Mutational analysis of an antibody Fv at a mixed strand-and-helix site on a CS domain

The target is a CS domain-containing protein from Cladocopium goreaui, a member of a compact β-sandwich family, and the binder is an antibody Fv made of a VH and a VL domain. The site poses a mixed chemical problem. Greasy side chains lie among acidic and basic ones, and exposed strand backbone offers hydrogen bonds to any loop that can reach them. A binder must therefore cover hydrophobic surface while also answering charge and polarity. Every structure and every outcome described here is computed; none has been measured in an assay.

Target sequence: MRTEVFVPITDDVQAKDVTVDIRRSHLSVRVKDQLPLEGQLWKDIRADESGWLIDKEANQRCIIVTLIKRDAGRL

Starting VH and VL sequences: VH: QVQLQQSGAELMKPGASVKISCKATGYNFRSFYIEWVKQRPGHGLEWIGEIIPRSGSTNYNEKFKGKATFTADTSSNTAYMQLSSLTSEDSAVYYCARNSQGGVGGFDYWGQGTSVTVSS VL: DIKMTQSPSSMYASLGERVTITCKASQDIYNFLSWFQQKPGKSPKTLIYRSKNLADGVPSRFSGSGSGQDYSLTISSLEYEDMGIYYCLQSINKPYTFGSGTKLEIK

Folding the sequences together gives this model.
């Protein structure tokens, strides 16, 4: 199961201005030395299968972070 | 494990069109750029352009506008590049590659390449 | 477009030698530089991203360095499996551009 996180950006923001740190239980998004999103995740995620890109969502440029939830089950 | 599997070699006549496929497995296809690269024998590598599979949004190297067209099918996890109006200059090996970190992290996984030969 | 000037175009080196390959960009690329290895008949393999970060599964004898316009790939002790062609790539500005390649052969 995957979850998408949307961070709106202005038209002048380019991918080079963005740092996304995706970890097992933590996410941060930095834009030009501002930190519009940072925090612990409510579920562990698979960082190696998660990613981000810049695209439009509902006609708004966004950083779109895709988080792949870790299977919490055993057996 | 991330894998990009490309379609097989093509022998084409001048003026024809060819469509190369790049099937992605082992990761979330929608969420990474797919880059397309040309390599002619004895020449280096040229970036053709890219597609975001999530939206179908594309960026083309100006040199290849009108030559290459990218599409992606998220239901089959497959990206496509069509080359039109083929000439001998289009004879090359073509690669797809995944781009990490929002398009600036570099090309981390490559397909095996598709050889296109255009002969008269 | 950013021009990537790669040198040397080819070289011979002995097993165990330290090998250095360079790329110079026509403008500052802020460490958005990758290094690839391509063996005959194979696709490129990523060695280094963001100028100095070693890709997964790449031996530690490979390292990247540089900043601004000047970047280097170093092999600390050459092995037979390192033969091939090496390319750099800038990914700061589109169109992305590659260096012309360095063919590395072992004596």
């Amino acid at each position: 199961m995957r979850t998408e996180v949307f961070v709106p950006i202005t038209d002048d923001v380019q991918a080079k201005d963005v740092t996304v740190d995706i970890r097992r239980s933590h996410l941060s998004v930095r834009v030009k030395d501002q930190l519009p999103l940072e925090g612990q995740l409510w579920k562990d995620i698979r960082a190696d299968e998660s990613g981000w890109l810049i695209d439009k969502e509902a006609n708004q440029r966004c950083i779109i972070v895709t988080l792949i939830k870790r299977d919490a089950g055993r057996l | 494990q991330v894998q990009l599997q490309q379609s097989g070699a093509e022998l084409m006549k001048p003026g024809a069109s060819v469509k190369i496929s790049c099937k992605a497995t082992g990761y979330n296809f929608r969420s990474f750029y797919i880059e397309w690269v040309k390599q002619r024998p004895g020449h280096g590598l040229e970036w053709i352009g890219e597609i975001i599979p999530r939206s179908g949004s594309t960026n083309y190297n100006e040199k290849f506008k009108g030559k290459a067209t990218f599409t992606a099918d998220t239901s089959s996890n497959t990206a496509y590049m069509q080359l039109s109006s083929l000439t001998s200059e289009d004879s090359a090996v073509y690669y797809c590659a995944r781009n990490s970190q929002g398009g600036v992290g570099g090309f981390d996984y490559w397909g095996q390449g598709t050889s296109v030969t255009v002969s008269s | 477009d950013i021009k990537m000037t790669q040198s040397p175009s080819s070289m011979y080196a002995s097993l165990g030698e330290r090998v250095t390959i360079t790329c110079k960009a026509s403008q500052d690329i802020y460490n958005f530089l990758s290094w690839f290895q391509q063996k005959p008949g194979k696709s490129p393999k990523t060695l280094i991203y963001r100028s100095k970060n070693l890709a997964d599964g790449v031996p530690s004898r490979f390292s990247g360095s540089g900043s601004g316009q000047d970047y280097s790939l170093t092999i600390s002790s050459l092995e037979y499996e390192d033969m091939g062609i090496y390319y750099c790539l800038q990914s700061i500005n589109k169109p992305y551009t590659f260096g012309s390649g360095t063919k590395l052969e072992i004596k």

Residues are numbered sequentially along each chain. In the starting model, VH does most of the work. In CDR-H1, S31 hydrogen-bonds to target T66 and Y33 covers target L53. In CDR-H2, R54 forms salt bridges with target E4 and E57, and S55 hydrogen-bonds to target D55. In CDR-H3, the backbone of G102 pairs with that of target W52, and V104 rests on target A15. VL adds F32 and I92, both against target K16. Each variant below is compared with the parent sequence, the best design up to that point.

1. VH S31F + VH S55R likely disfavors complex formation, by a plain margin in the prediction, and the parent sequence is retained. S31 sits in CDR-H1 against target T66, and S55 in CDR-H2 beside target D55; each serine supplies a hydrogen bond. The variant has no reliably modelled interface, so its new contacts cannot be read. One plausible reason is that phenylalanine cannot replace the hydrogen bond to T66.

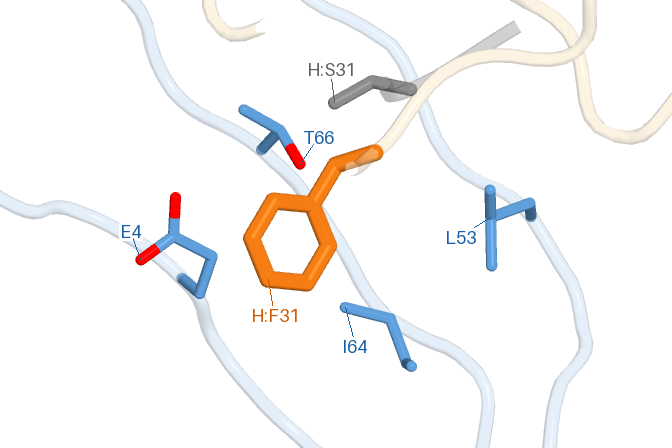
Close-up of VH S31F near target E4, L53, I64 and T66, with the old side chain gray, the new one orange and the target's residues blue. These views use one predicted model apiece and draw its polar contacts as dashes; the description keeps to bonds found in a majority of the models.

2. VH R54S + VL F32V leaves the binder a weaker one by prediction, and neither mutation is kept. R54 in CDR-H2 pairs with the acids E4 and E57 of the target and lies along I64, while VL F32 in CDR-L1 covers target K16. The model of the variant is too uncertain to show what replaces these contacts. Serine is short and uncharged, so loss of the salt bridges probably contributes, although the VL change may too.

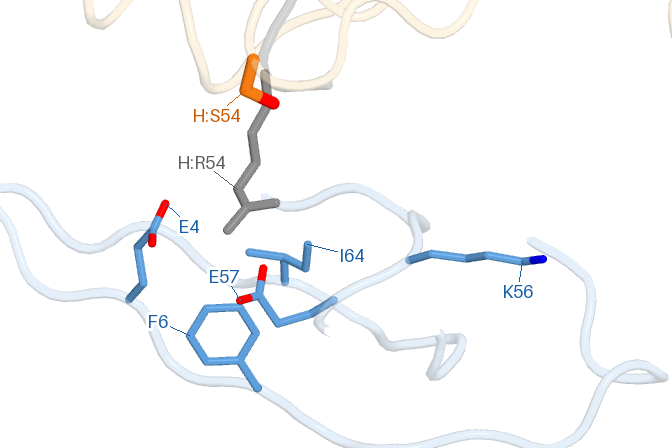
Close-up of VH R54S near target E4, F6, K56, E57 and I64.

3. The VH N28H + VH S100K mutant should bind the target far more avidly than the parent sequence, according to the prediction, and both mutations are carried forward. N28 in CDR-H1 touches target I68, whereas H28 contacts and hydrogen-bonds to target R2. S100 in CDR-H3 has no lasting contact; K100 hydrogen-bonds through its side chain to the backbone of target D48 and S50, and its own backbone pairs with that of W52. R54 also shifts, giving up E4 and covering L53. The new polar contacts probably help, but the two mutations are not separated.

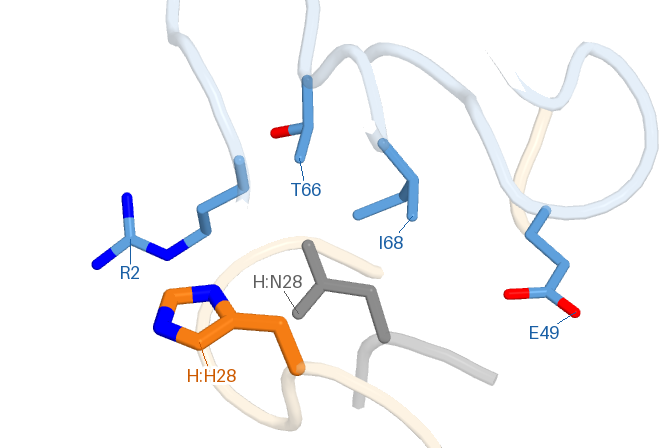
Close-up of VH N28H near target R2, E49, T66 and I68.

4. The VH Y33R + VH K100A variant shows strongly reduced binding to the target in the prediction, and the parent sequence stands. Y33, in CDR-H1, covers target L53 and hydrogen-bonds through its side chain to the backbone of I54. K100 is the newly acquired lysine that reaches the backbone of D48 and S50. No dependable interface is modelled for the variant. Alanine has no polar group with which to replace the lysine's side-chain bonds, a likely part of the loss, but the contribution of Y33R cannot be told apart.

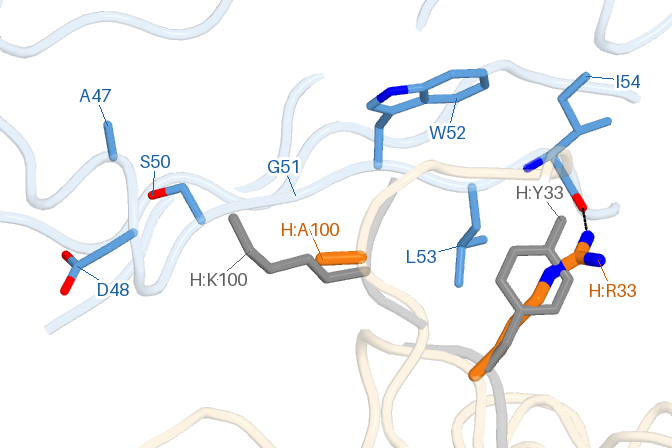
Close-up of VH K100A and VH Y33R near target A47, D48, S50, G51, W52, L53 and I54.

5. Computed for VH G102N + VH V104I: much weaker binding to the target, so G102 and V104 remain. Both lie in CDR-H3. The backbone of G102 pairs with that of target W52, and V104 touches A15 and W52. In the variant, N102 rests on A15 and W52 without that backbone bond, I104 keeps only W52, and K100 loses its own backbone bond to W52. R54 regains E4 but leaves L53. The added bulk may disturb the loop's fit against the strand.

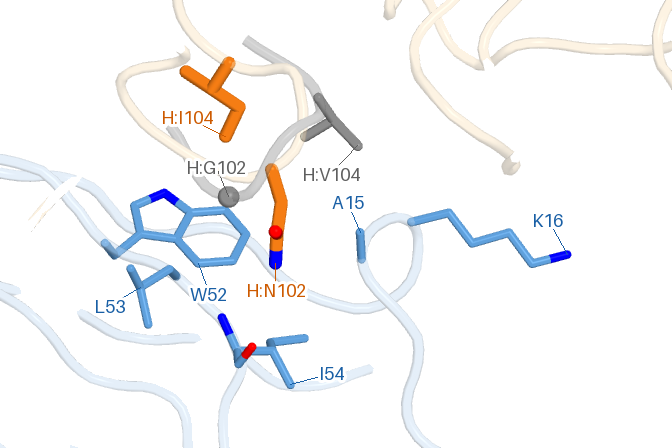
Close-up of VH G102N and VH V104I near target A15, K16, W52, L53 and I54.

6. VH R30V + VL N93D is worth a look, because it is predicted to impair binding to the target even though it adds a salt bridge; the parent sequence is kept. R30 in CDR-H1 only grazes target L53, and V30 does the same. In CDR-L3, N93 hydrogen-bonds to target K16, and D93 makes a salt bridge with it instead. Elsewhere, Y33 loses its bond to the I54 backbone, and R54 exchanges L53 and D55 for E4. The gain in charge pairing evidently does not offset the rest, though the contacts do not say which mutation is responsible.

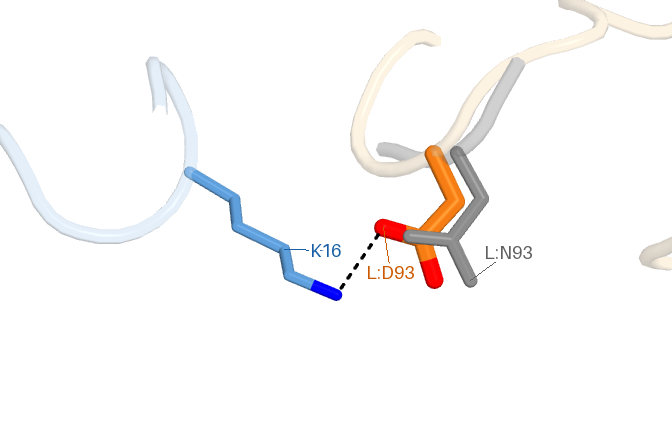
Close-up of VL N93D near target K16.

7. VH Y33H + VL N93L likely disfavors complex formation strongly, in the model's estimate, and is not adopted. H33 makes only slight contact with target L53 and loses the hydrogen bond to the I54 backbone. L93 has no stable contact in place of the asparagine's bond to K16. I52 and R54 of VH also withdraw from L53, while R98 gains a bond to the backbone of D48. Histidine is smaller and more polar than tyrosine, which may explain the poorer cover over L53.

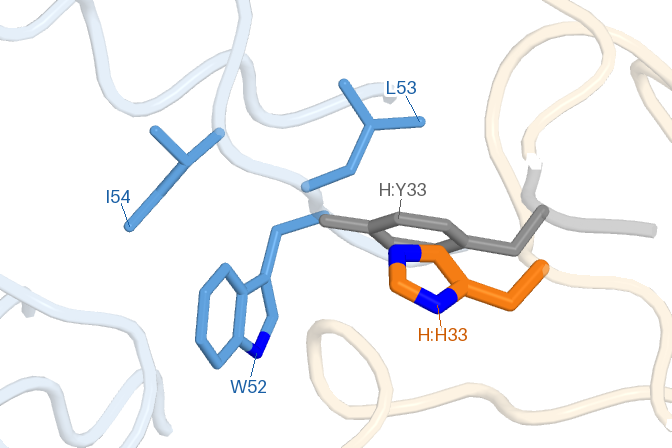
Close-up of VH Y33H near target W52, L53 and I54.

8. VH Y33I + VH Q101V leaves the binder a weaker one, as predicted, and the parent sequence is unchanged. I33 still covers target L53 but cannot form the tyrosine's hydrogen bond to the I54 backbone. In CDR-H3, Q101 scarcely meets target W52, whereas V101 rests firmly on it. S31 loses T66, and R54 loses both L53 and D55. More hydrophobic contact at W52 does not compensate here, perhaps because so much polar contact is lost.

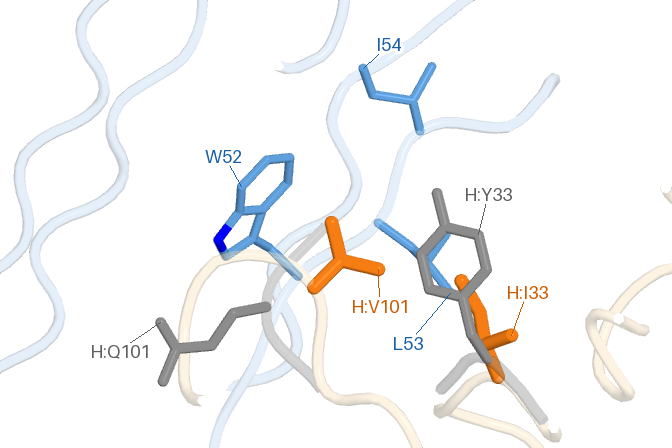
Close-up of VH Y33I and VH Q101V near target W52, L53 and I54.

9. The VH R54S + VH G102L mutant should bind the target far less avidly than the parent sequence, by prediction, and both original residues stay. R54 now covers target L53 and I64, forms salt bridges with D55 and E57, and hydrogen-bonds to the backbone of K56. G102 contributes its backbone bond to W52. The variant yields no trustworthy interface. Serine has neither the charge nor the length to replace arginine, a probable cause of some of the loss.

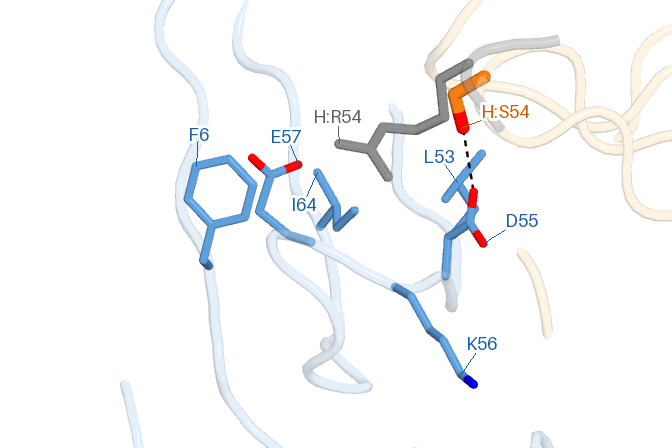
Close-up of VH R54S near target F6, L53, D55, K56, E57 and I64.

10. The VH Q101N + VL Y30E variant shows improved binding to the target in the prediction, and both mutations enter the parent sequence. The contacts offer little explanation. In CDR-H3, N101 brushes target W52 just as Q101 does, and in CDR-L1 neither Y30 nor E30 holds a steady contact. An acidic residue on the VL side could favor the nearby basic K16 at longer range, but this is only a possibility.

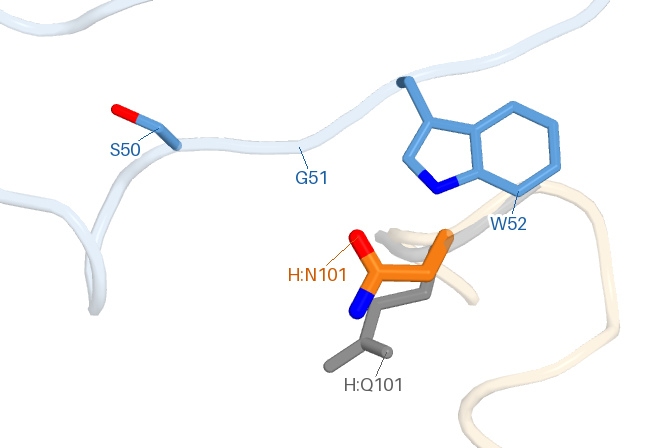
Close-up of VH Q101N near target S50, G51 and W52.

11. Computed for VH H28N + VL I92V: weaker binding to the target, so H28 and I92 are retained. N28 still touches target R2 but lacks the histidine's hydrogen bond to it. In CDR-L3, V92 continues to rest on target K16, as I92 does. The lost polar contact at R2 is one likely reason, while the slightly smaller valine may also cost something.

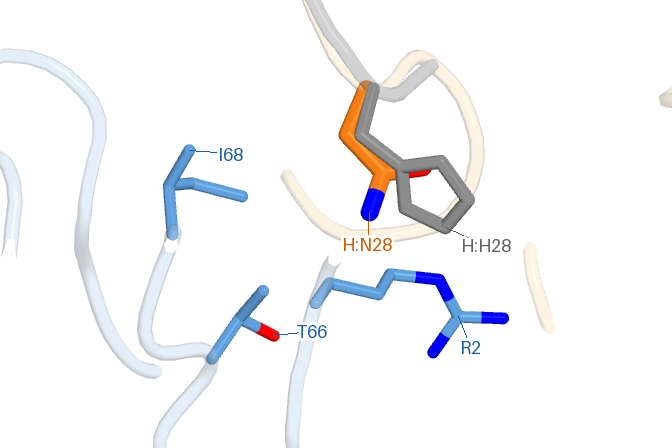
Close-up of VH H28N near target R2, T66 and I68.

12. VH Y33L + VL F32V is worth a look, because it is predicted to impair binding to the target while keeping the greasy contact at L53; the parent sequence remains. L33 covers L53 but has no polar group to bond the I54 backbone. V32 in CDR-L1 loses the phenylalanine's contact with target K16. R54 leaves L53, and VH F32 gains T66. Both mutations remove a contact, so the loss cannot be assigned to one.

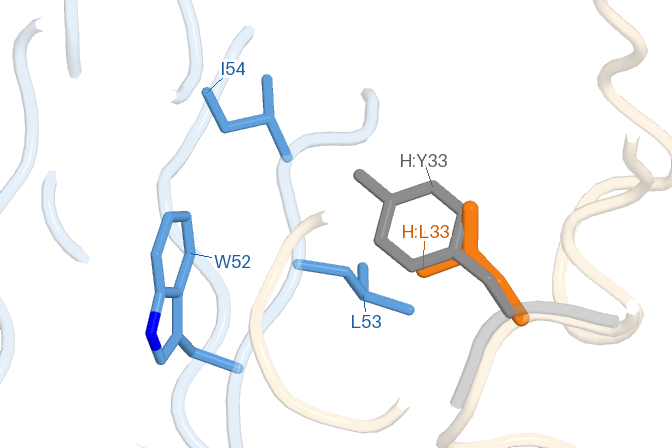
Close-up of VH Y33L near target W52, L53 and I54.

13. VH R54K + VL I92V likely disfavors complex formation, according to the computation, and is set aside. K54 retains the positive charge but pairs only with target E4, giving up D55, E57, the K56 backbone and the cover over L53 and I64. S57 gains a bond to D55, while S31 loses T66. V92 still rests on K16. Charge alone seems not to reproduce what the larger arginine side chain does, although I92V is a second possible contributor.

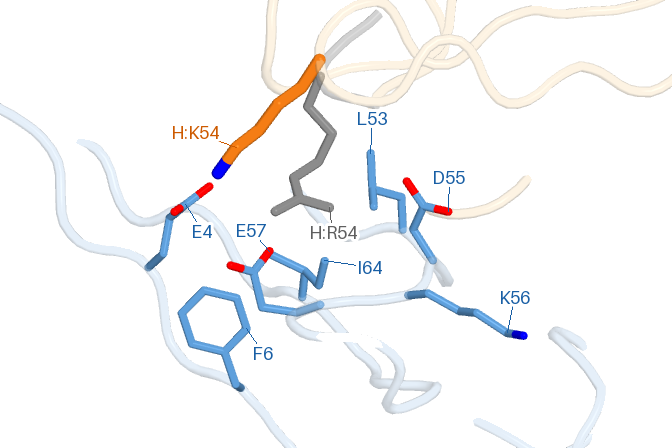
Close-up of VH R54K near target E4, F6, L53, D55, K56, E57 and I64.

14. VH S31N + VH Y33D leaves the binder a much weaker one by prediction, and the parent sequence holds. The two CDR-H1 residues normally meet target T66 and, for Y33, L53 and the I54 backbone. The variant's interface is not modelled with confidence. Aspartate is small and charged, a poor substitute for an aromatic ring over leucine, which probably accounts for part of the drop.

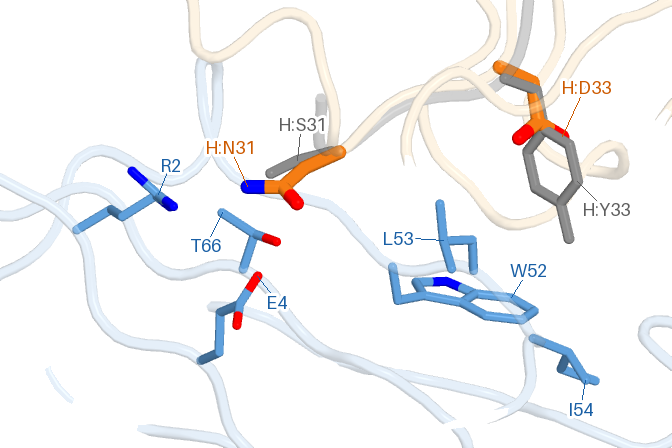
Close-up of VH S31N and VH Y33D near target R2, E4, W52, L53, I54 and T66.

15. The VH R54L + VH V104A mutant should bind the target far less avidly than the parent sequence, in the model's ranking, and neither mutation is retained. L54 merely grazes target E4, and A104 no longer holds A15. S57 gains a bond to D55. Leucine cannot form arginine's salt bridges, and alanine offers less surface than valine, so both changes may contribute.

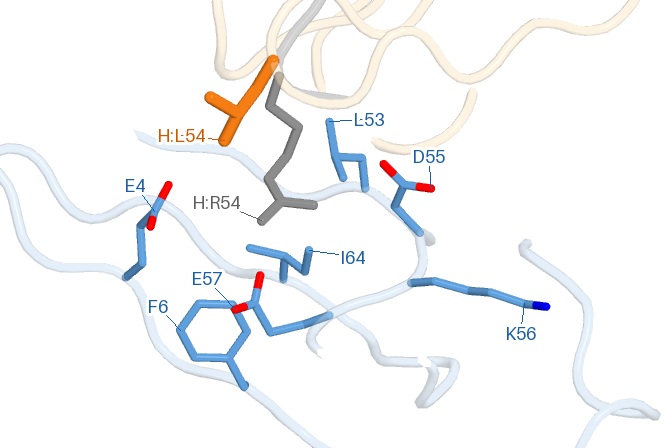
Close-up of VH R54L near target E4, F6, L53, D55, K56, E57 and I64.

16. The VH H28T + VH S31N variant shows reduced binding to the target in the prediction, and H28 and S31 stay. T28 touches target R2 without the histidine's hydrogen bond. N31 keeps its contact and bond with T66 and adds a bond to E4, and F32 gains T66. The lost bond at R2 may matter, but the extra contacts elsewhere leave the result only partly explained.

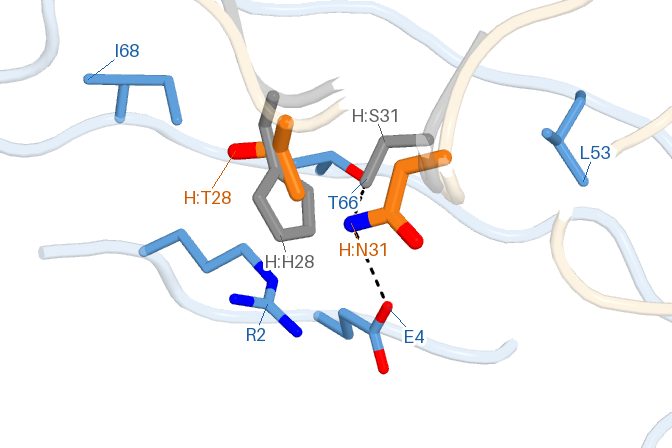
Close-up of VH S31N and VH H28T near target R2, E4, L53, T66 and I68.

17. Computed for VH I34M + VH F107M: tighter binding to the target, and both methionines are carried forward. Neither position has a stable target contact before or after the change. The one visible gain is that V104 now also rests on target K16. An indirect effect on the loops is conceivable, but the contacts do not establish it.

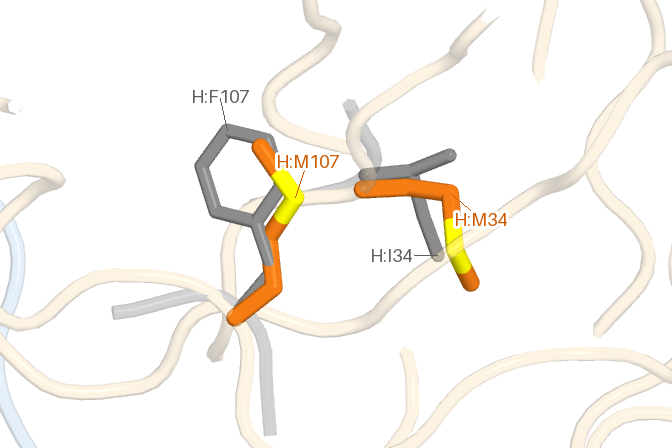
Close-up of VH I34M and VH F107M, with no target residue close enough to be drawn.

18. VH F32Y + VL I92W is worth a look, because it is predicted to impair binding to the target severely despite new hydrogen bonds; the parent sequence is kept. Y32 bonds to the backbone of target E49 and still covers G51, but leaves S50. W92 remains on K16, and VL N93 gains a bond to it. Meanwhile S31 loses T66 and V104 loses K16. The added bulk of tryptophan may be poorly accommodated, though the contacts do not settle the matter.

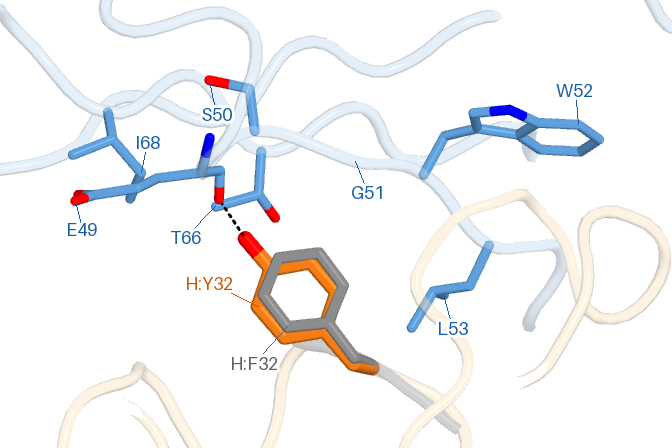
Close-up of VH F32Y near target E49, S50, G51, W52, L53, T66 and I68.

The best design overall is therefore the parent sequence as it stands after the methionine pair. It carries VH N28H, I34M, S100K, Q101N and F107M with VL Y30E, and is predicted to bind far better than the starting design.

Final VH and VL sequences: VH: QVQLQQSGAELMKPGASVKISCKATGYHFRSFYMEWVKQRPGHGLEWIGEIIPRSGSTNYNEKFKGKATFTADTSSNTAYMQLSSLTSEDSAVYYCARNKNGGVGGMDYWGQGTSVTVSS VL: DIKMTQSPSSMYASLGERVTITCKASQDIENFLSWFQQKPGKSPKTLIYRSKNLADGVPSRFSGSGSGQDYSLTISSLEYEDMGIYYCLQSINKPYTFGSGTKLEIK

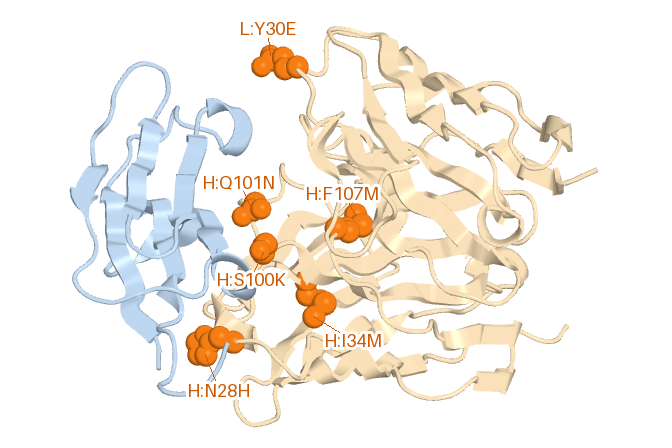
The whole final complex, with the target pale blue, the binder pale orange and the side chains that differ from the start shown as orange spheres.

What this target wants from a binder, so far as the predictions favor anything, is a VH-centered interface combining hydrophobic cover with precise polar contacts. Position 33 favors tyrosine, which covers target L53 and bonds to the I54 backbone; arginine, histidine, isoleucine, leucine and aspartate all accompany losses. Position 54 favors arginine, whose charge and reach serve D55, E57 and the K56 backbone together; serine, lysine and leucine all fare worse. At position 28, histidine with its bond to R2 appears preferable to asparagine or threonine, and at position 31 the small, polar serine suits T66 better than the variants containing phenylalanine or asparagine.

In CDR-H3, lysine at 100, glycine at 102 and valine at 104 are the favored set against the W52 strand and A15. Larger residues at 102 are best avoided, as are both larger and smaller ones at 104. On VL, F32 and I92 supply modest hydrophobic cover over K16, and their replacements appear only in losing variants. Because every variant pairs two mutations, these preferences are firmest where several different partners give the same result, as at 33 and 54, and more tentative elsewhere. The predictions also caution against judging a mutation by a single new salt bridge or hydrogen bond, since such gains often coincide with losses across the rest of the interface.